Designing a minibinder against bacterial D-aminoacyl-tRNA deacylase

A glutamate, flanked along its helix by an aspartate and a histidine, marks the middle of this site on D-aminoacyl-tRNA deacylase. The binder is a 94-residue miniprotein. All structures and binding effects described here are computed, not measured.

Target: MRLLIQRVTNATVTVDSERLGEISTGILALVGFGLEDTRDLPSSPVWKKMLDKVFHLRIFPDDEGRMNKSLVDITGDLMIISQFTLYADCKKGRRPSFTNACPPDVASFLFDTLLEDAHCQAPGHVATGRFGAMMELDFTNWGPVTIMLDSTTI

Starting design: GLELTFELGGYEIVIEAKDKKEAFRKMQRIIFRAKRVYKMFGGKSPEVEKNFDKFIFVQPSKLKTVEDLRRFFEDFLRMVRENLSEEEIRELMR

Structure prediction before any mutation:
């Protein structure tokens, strides 16, 4: 499981010119699942650890400008977007391979489970896009702040 | 605080929340749980997926009052009764 998180002042997701969601200040999280991620992943300790990092990493400034506040501390928003291309294998040629990405049926199940758990814990608004759709994301990365989280190294 | 009570297939659903925002988040959790259960049981209908999308991508302007929120979730539970089996509903409520 991989999360690419960005600190944002805003984010929107659009499919076929229809706005499906938007957030203000918070985190944009791109999520991908790998070939080794099974339907049992949500029951593992690492699932909880990955989600805890999203909510509790101190990446927001306090009143003195120090990065001492979490998403929970600022009551920030969360946008979660499915991104299987986080599992791109670029070792051969100029065309990425996605054979290391989780099959769509399993990925869709894990994605919906992640959204269920995120809505349980989120301090602010939670938004998402449409799994498997061509999506347009518009956002301002604030900082910038970009952090890669991988369940195999966390 | 808020306490909203609903019925689904002989089950009682009680949503307790401090405000509408928290109540809506608890409803969203149940919506995604229902979609997950539908897929656990092999659900593949594009029509059923489109019905879930109506509730997942609800316009915020439609949910201004507690009454709006109650009608929204009642409409969702009607969709569940019409599209999920008794076994799927039993799993949802476990």
């Amino acid at each position: 499981m991989r999360l690419l998180i960005q600190r944002v002042t805003n984010a929107t997701v659009t499919v076929d010119s229809e706005r499906l969601g938007e957030i203000s200040t918070g985190i944009l999280a791109l999520v991908g699942f790998g070939l080794e991620d099974t339907r049992d992943l949500p029951s593992s300790p690492v699932w909880k650890k990955m989600l805890d990092k999203v909510f509790h990493l101190r990446i927001f400034p306090d009143d003195e400008g120090r990065m001492n506040k979490s998403l929970v501390d600022i009551t920030g928003d969360l946008m979660i977007i499915s991104q299987f291309t986080l599992y791109a294998d670029c070792k051969k040629g100029r065309r990425p391979s996605f054979t290391n990405a989780c099959p769509p049926d399993v990925a869709s199940f894990l994605f919906d489970t992640l959204l269920e758990d995120a809505h349980c814990q989120a301090p602010g608004h939670v938004a998402t896009g449409r799994f498997g759709a061509m999506m347009e994301l518009d956002f301002t990365n604030w900082g910038p702040v970009t952090i890669m989280l991988d369940s195999t190294t966390i | 605080g808020l306490e909203l009570t609903f019925e689904l297939g002989g089950y009682e659903i009680v949503i307790e929340a401090k405000d509408k925002k928290e109540a809506f988040r608890k409803m969203q959790r149940i919506i995604f749980r229902a979609k997950r259960v539908y897929k656990m049981f092999g659900g593949k209908s594009p029509e059923v997926e489109k019905n879930f999308d109506k509730f997942i991508f609800v316009q915020p302007s439609k949910l201004k009052t507690v009454e709006d929120l109650r009608r929204f979730f009642e409409d969702f539970l009607r969709m569940v009764r019409e599209n999920l089996s008794e076994e799927e509903i039993r799993e949802l409520m476990r």

That glutamate is Glu116, and the binder's first helix lies along the target helix that carries it. The binder's second helix reaches a neighbouring patch around Leu20 and Arg130. Mutations are always in the binder, and residues numbered above 100 always belong to the target.

The first design, Gln28Leu/Phe32Asn/Lys35Arg, changes three residues on the first helix. Gln28 hydrogen-bonds to His119, Phe32 lies across Asp112, Leu115, Glu116 and His119, and Lys35 touches Asp112. Binding is predicted to weaken greatly, and the model cannot place the binder reliably. Losing the broad phenyl ring is a plausible cause, though the three effects cannot be separated.

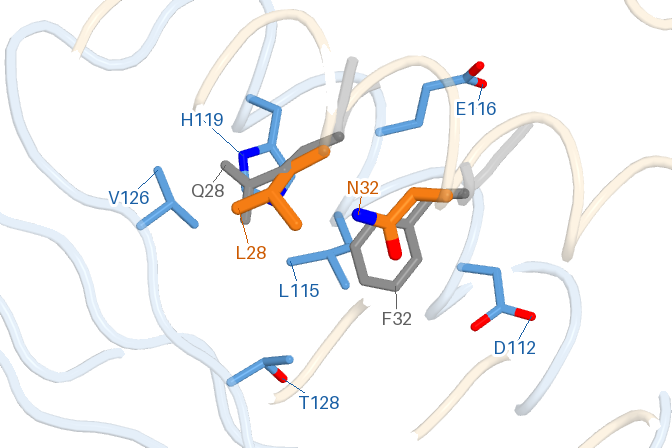
Phe32Asn and Gln28Leu near Leu115, Glu116 and His119, with old side chains gray, new ones orange and target residues blue. Each close-up shows one of several predicted models, with close polar atoms joined by dashes; the text follows the consensus of the predictions, so the two can differ.

Asp53Glu lengthens a second-helix residue that forms a salt bridge with Arg130. This design is far more likely to bind, by the model, and becomes the working design. Glu53 keeps the bridge and also rests against the arginine, probably thanks to its extra methylene. Elsewhere, Arg33 replaces Arg29 in bridging to Glu116, and Lys35 gains a bridge to Asp112.

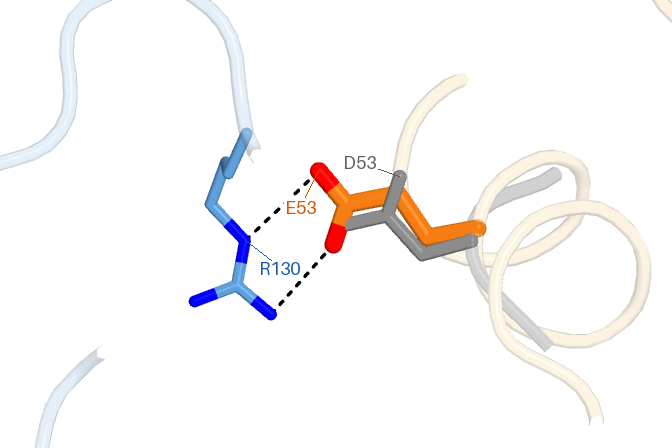
Asp53Glu beside Arg130.

Gln59Glu/Ser61Asp alters a binder loop, where Gln59 grazes the target's Arg19 and Ser61 has no lasting partner. The pair is predicted to strengthen binding and is carried forward. Neither new residue holds a contact, so the gain has no clear structural explanation.

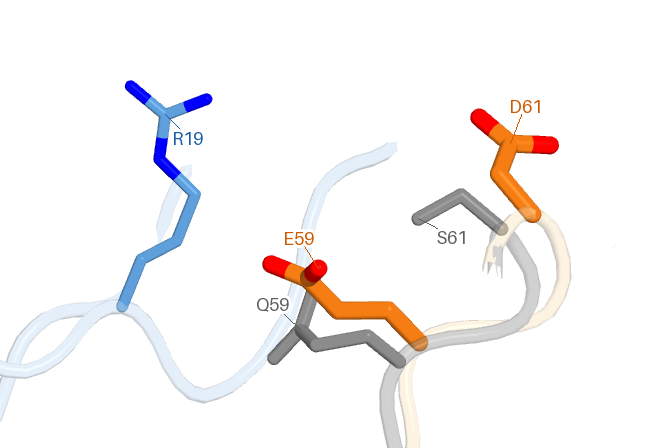
Gln59Glu and Ser61Asp with the target's Arg19.

Lys39Gln replaces a lysine that hydrogen-bonds to Ser108, leans on Phe109 and pairs with Asp112. By the model, the binder is now much less likely to bind. Gln39 keeps only a hydrogen bond to Asp112, and Arg25, Arg29 and Phe32 each lose a contact. The lysine's charge and reach appear to secure this end of the helix.

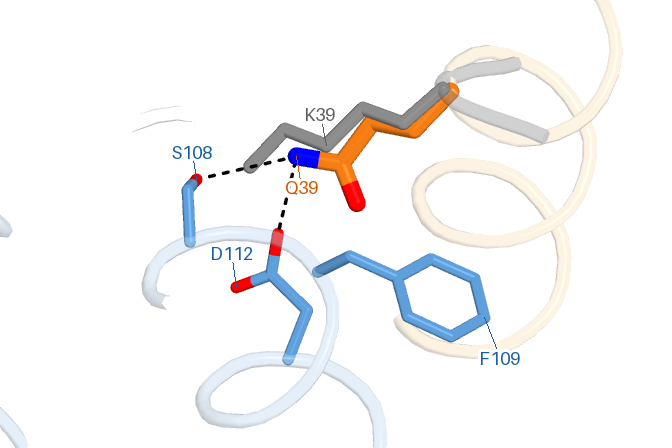
Lys39Gln with Ser108, Phe109 and Asp112.

Gln28Thr/Glu53Val puts short, branched residues in place of those touching His119 and Arg130. Predicted binding weakens sharply, and no dependable arrangement of the complex emerges. Valine cannot form the salt bridge, and both newcomers suit helices poorly, so either could be responsible.

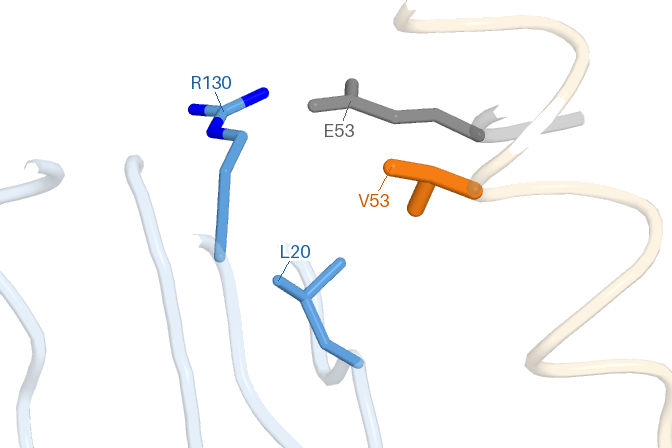
Glu53Val with the target's Leu20 and Arg130.

In Gln28Glu/Lys35Ala/Phe57Gly, the outgoing residues contact His119, Asp112 and, for Phe57, the target's Leu20, Thr128, Gly129 and Arg130. This design is far less likely to bind, by the model, which leaves its position uncertain. Removing a salt bridge and an aromatic ring together probably costs both helices some grip.

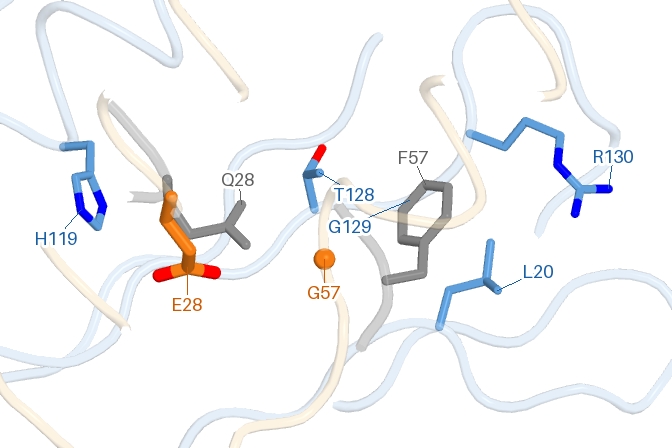
Phe57Gly and Gln28Glu with the target's Leu20, His119, Thr128 and Arg130.

Gln28Met/Arg33Gln changes the neighbour of His119 and an arginine paired with Glu116. The prediction is much weaker binding. Met28 still lies against His119, but Gln33 only brushes Glu116. Arg25, Arg29 and Arg36 each shed a contact, while Lys21 gains a hydrogen bond to the Pro123 backbone. The lost positive charge may have let the helix shift.

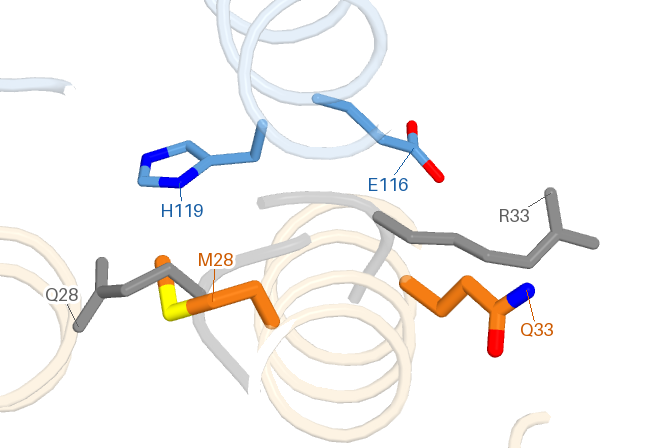
Gln28Met and Arg33Gln with Glu116 and His119.

Arg71Lys is on the third helix, where the arginine has no regular contact with the target. Predicted binding is essentially unchanged, and the mutation is not kept. The lysine also stays clear of the target and preserves the charge.

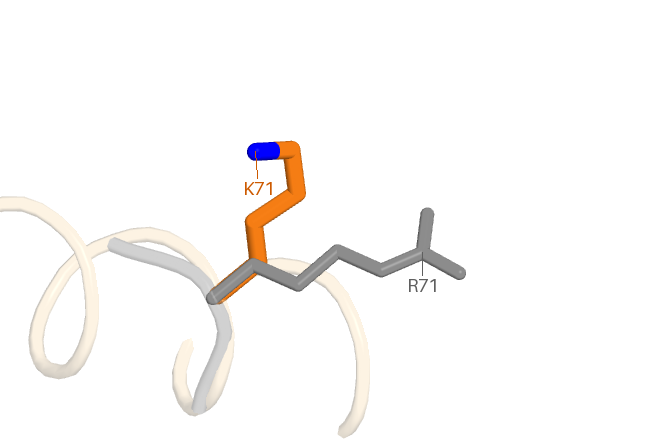
Arg71Lys, with no target residue near enough to draw.

Phe32Trp/Arg36Ile/Phe57Tyr exchanges both interface phenylalanines, along with an arginine that touches Phe109 and Thr113 and bridges to Glu116. By the model, it is about as likely to bind as the working design, which stays. Trp32 additionally reaches Thr128, Ile36 lies against Phe109, Asp112, Thr113 and Glu116, and Tyr57 trades its Arg130 contact for a hydrogen bond to the Gly129 backbone. Arg25 hydrogen-bonds to the Pro123 backbone. These gains may offset the loss of the Glu116 bridges from positions 33 and 36.

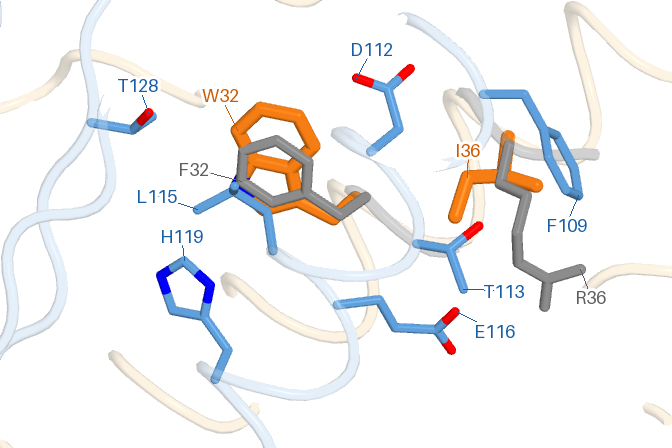
Phe32Trp and Arg36Ile with Phe109, Thr113, Glu116, His119 and Thr128.

Phe32Tyr/Lys39Arg makes conservative changes to the ring over Leu115 and the lysine at Ser108, Phe109 and Asp112. Together they are predicted to weaken binding greatly. Tyr32 touches the same residues as before, and Arg39 keeps the polar interactions but leaves Phe109. That small difference hardly explains so large a drop.

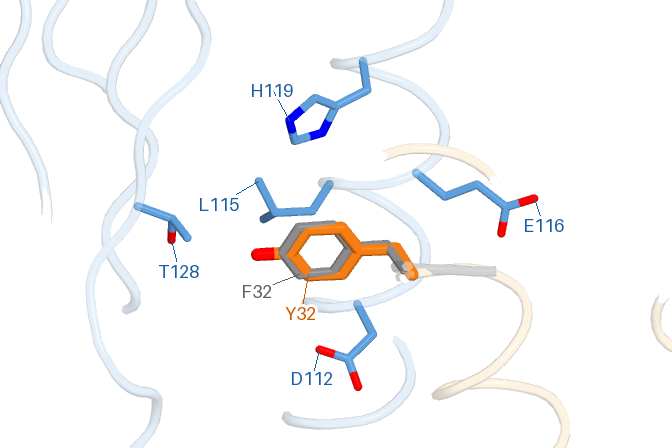
Phe32Tyr with Asp112, Leu115, Glu116, His119 and Thr128.

Gln28Met/Asp68Glu/Arg71Lys combines a mutation at the His119 contact with two at third-helix residues away from the interface. The result is more likely to bind, by the model, and becomes the working design. Met28 rests on His119, Glu68 and Lys71 find no partners, and Phe32 loses touch with Asp112. Methionine may suit the histidine ring, but its contribution is not isolated. Its presence here does point to Arg33Gln as the likelier problem in the earlier pair.

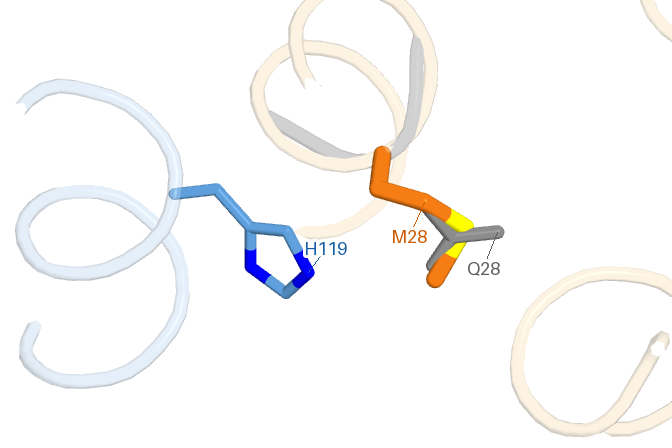
Gln28Met beside His119.

Arg25Val/Lys39Tyr/Phe57Met replaces the arginine against Gly124, the lysine paired with Asp112 and the ring over the target's Leu20. Binding is predicted to be far weaker, with no trustworthy docking. Three separate parts of the interface change at once, although Lys39Gln already suggests that losing this lysine is costly.

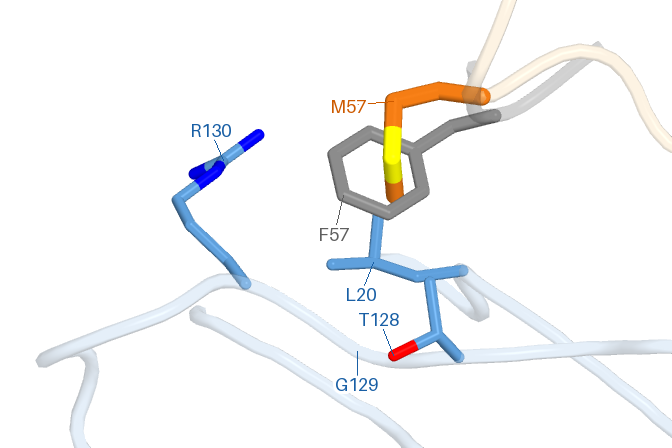
Phe57Met with the target's Leu20, Thr128, Gly129 and Arg130.

With Lys35Asn/Met40Tyr/Pro60Leu, the old residues are a lysine bridging to Asp112, a methionine skimming Phe109 and the target's Arg39, and a loop proline against His125. The model makes this design much less likely to bind. Tyr40 settles against Phe109, but Asn35 scarcely reaches Asp112 and Leu60 leaves His125. Arg25, Arg29 and Lys39 also lose contacts. One better-seated ring apparently cannot make up for all this.

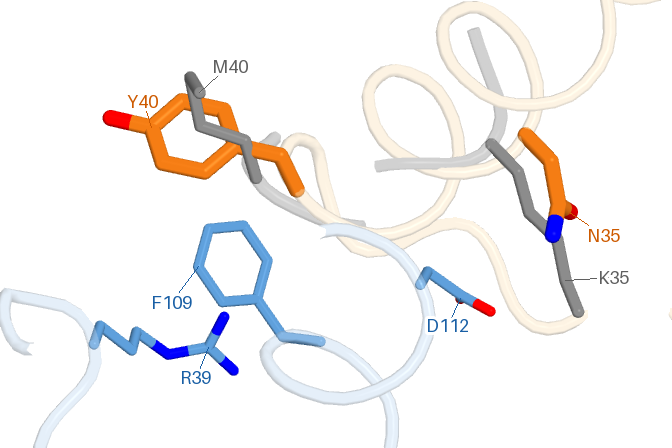
Met40Tyr and Lys35Asn with the target's Arg39, Phe109 and Asp112.

Glu53Leu changes only the glutamate that lies along Arg130 and pairs with it. It is predicted to weaken binding severely. Leu53 still touches the arginine but cannot form a salt bridge, and Pro60 slips off His125. Taken with Asp53Glu, this suggests that the position needs both charge and length.

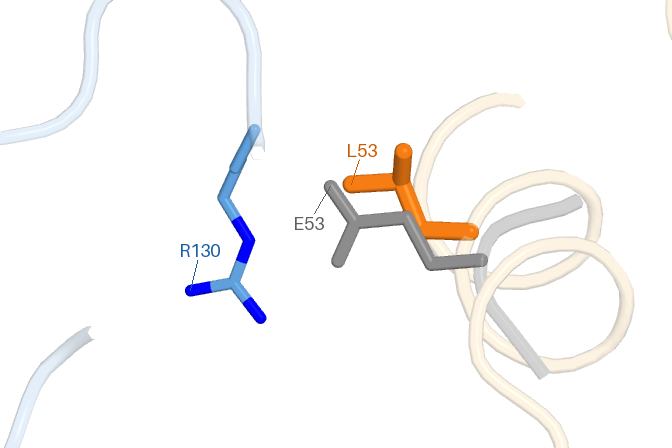
Glu53Leu beside Arg130.

Lys39Glu/Glu59Phe/Pro60Ile alters the lysine paired with Asp112, a glutamate at the fringe of the target's Arg19, and the proline on His125. Binding becomes far less likely, by the model, and the binder's placement is unresolved. Glu39 would be expected to repel Asp112, though the loop mutations may contribute.

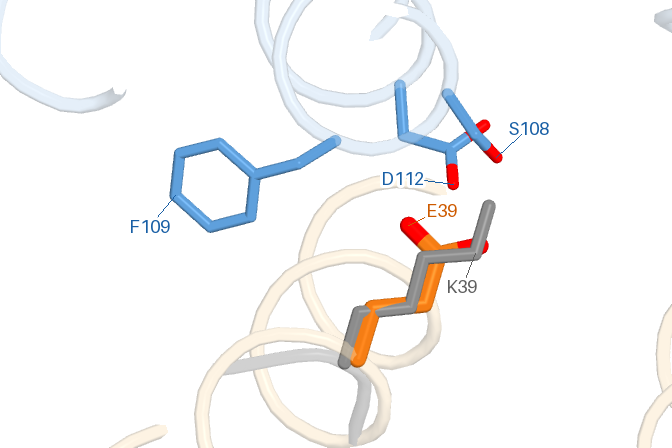
Lys39Glu, laid onto the earlier design's pose, with Ser108, Phe109 and Asp112.

Arg29Phe/Pro60Phe replaces the arginine against Glu116 and Cys120 and the proline against His125. A large weakening of binding is predicted. Phe29 keeps both neighbours and adds His119, but Phe60 loses His125 and Arg25 leaves Gly124. Less positive charge near Glu116, or a looser loop without proline, could account for it.

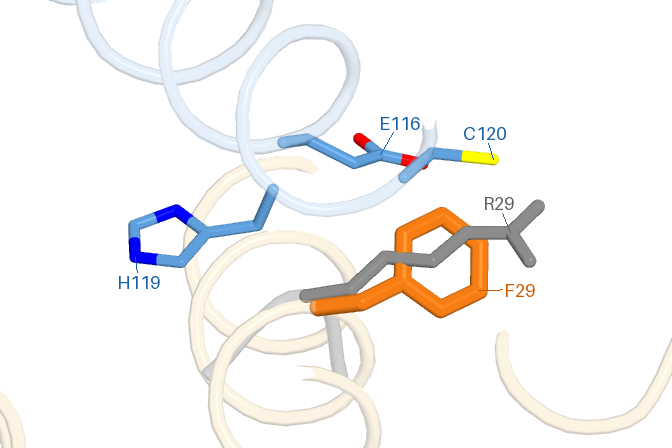
Arg29Phe with Glu116, His119 and Cys120.

The best design overall carries Gln28Met/Asp53Glu/Gln59Glu/Ser61Asp/Asp68Glu/Arg71Lys. By the model, it is far more likely to bind than the starting design, and its interface is predicted with confidence.

Final design: GLELTFELGGYEIVIEAKDKKEAFRKMMRIIFRAKRVYKMFGGKSPEVEKNFEKFIFVEPDKLKTVEELRKFFEDFLRMVRENLSEEEIRELMR

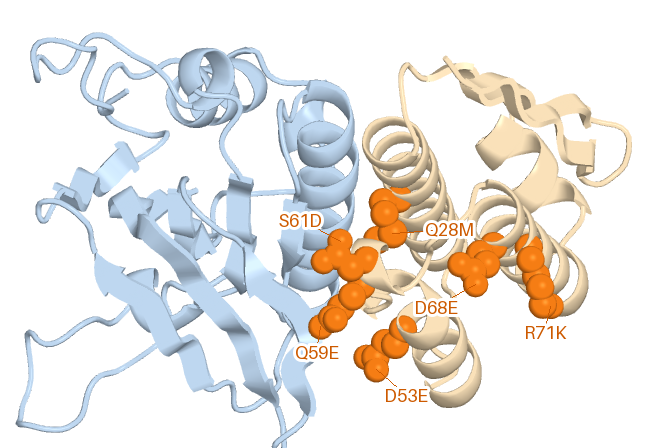
The final complex, with the target pale blue, the binder pale orange and side chains that differ from the start as orange spheres.

For this target, the predictions favor a positively charged helix facing the acidic stretch, with Lys35 and Lys39 at Asp112 and Arg29, Arg33 and Arg36 around Glu116. On the second helix they favor glutamate at 53, opposite Arg130. The evidence is firmest for Lys39 and Glu53, where single mutations isolate the effect.

Around these charges, the model prefers aromatic rings at 32, over Leu115 and His119, and at 57, over the target's Leu20 and Thr128. Methionine at 28 fits against His119, and proline at 60 against His125. Tryptophan at 32, isoleucine at 36 and tyrosine at 57 are tolerated as a set. The changes to avoid are removing the charge at 39 or 53 and, on evidence from combined mutations only, removing either ring or replacing Lys35 or Pro60.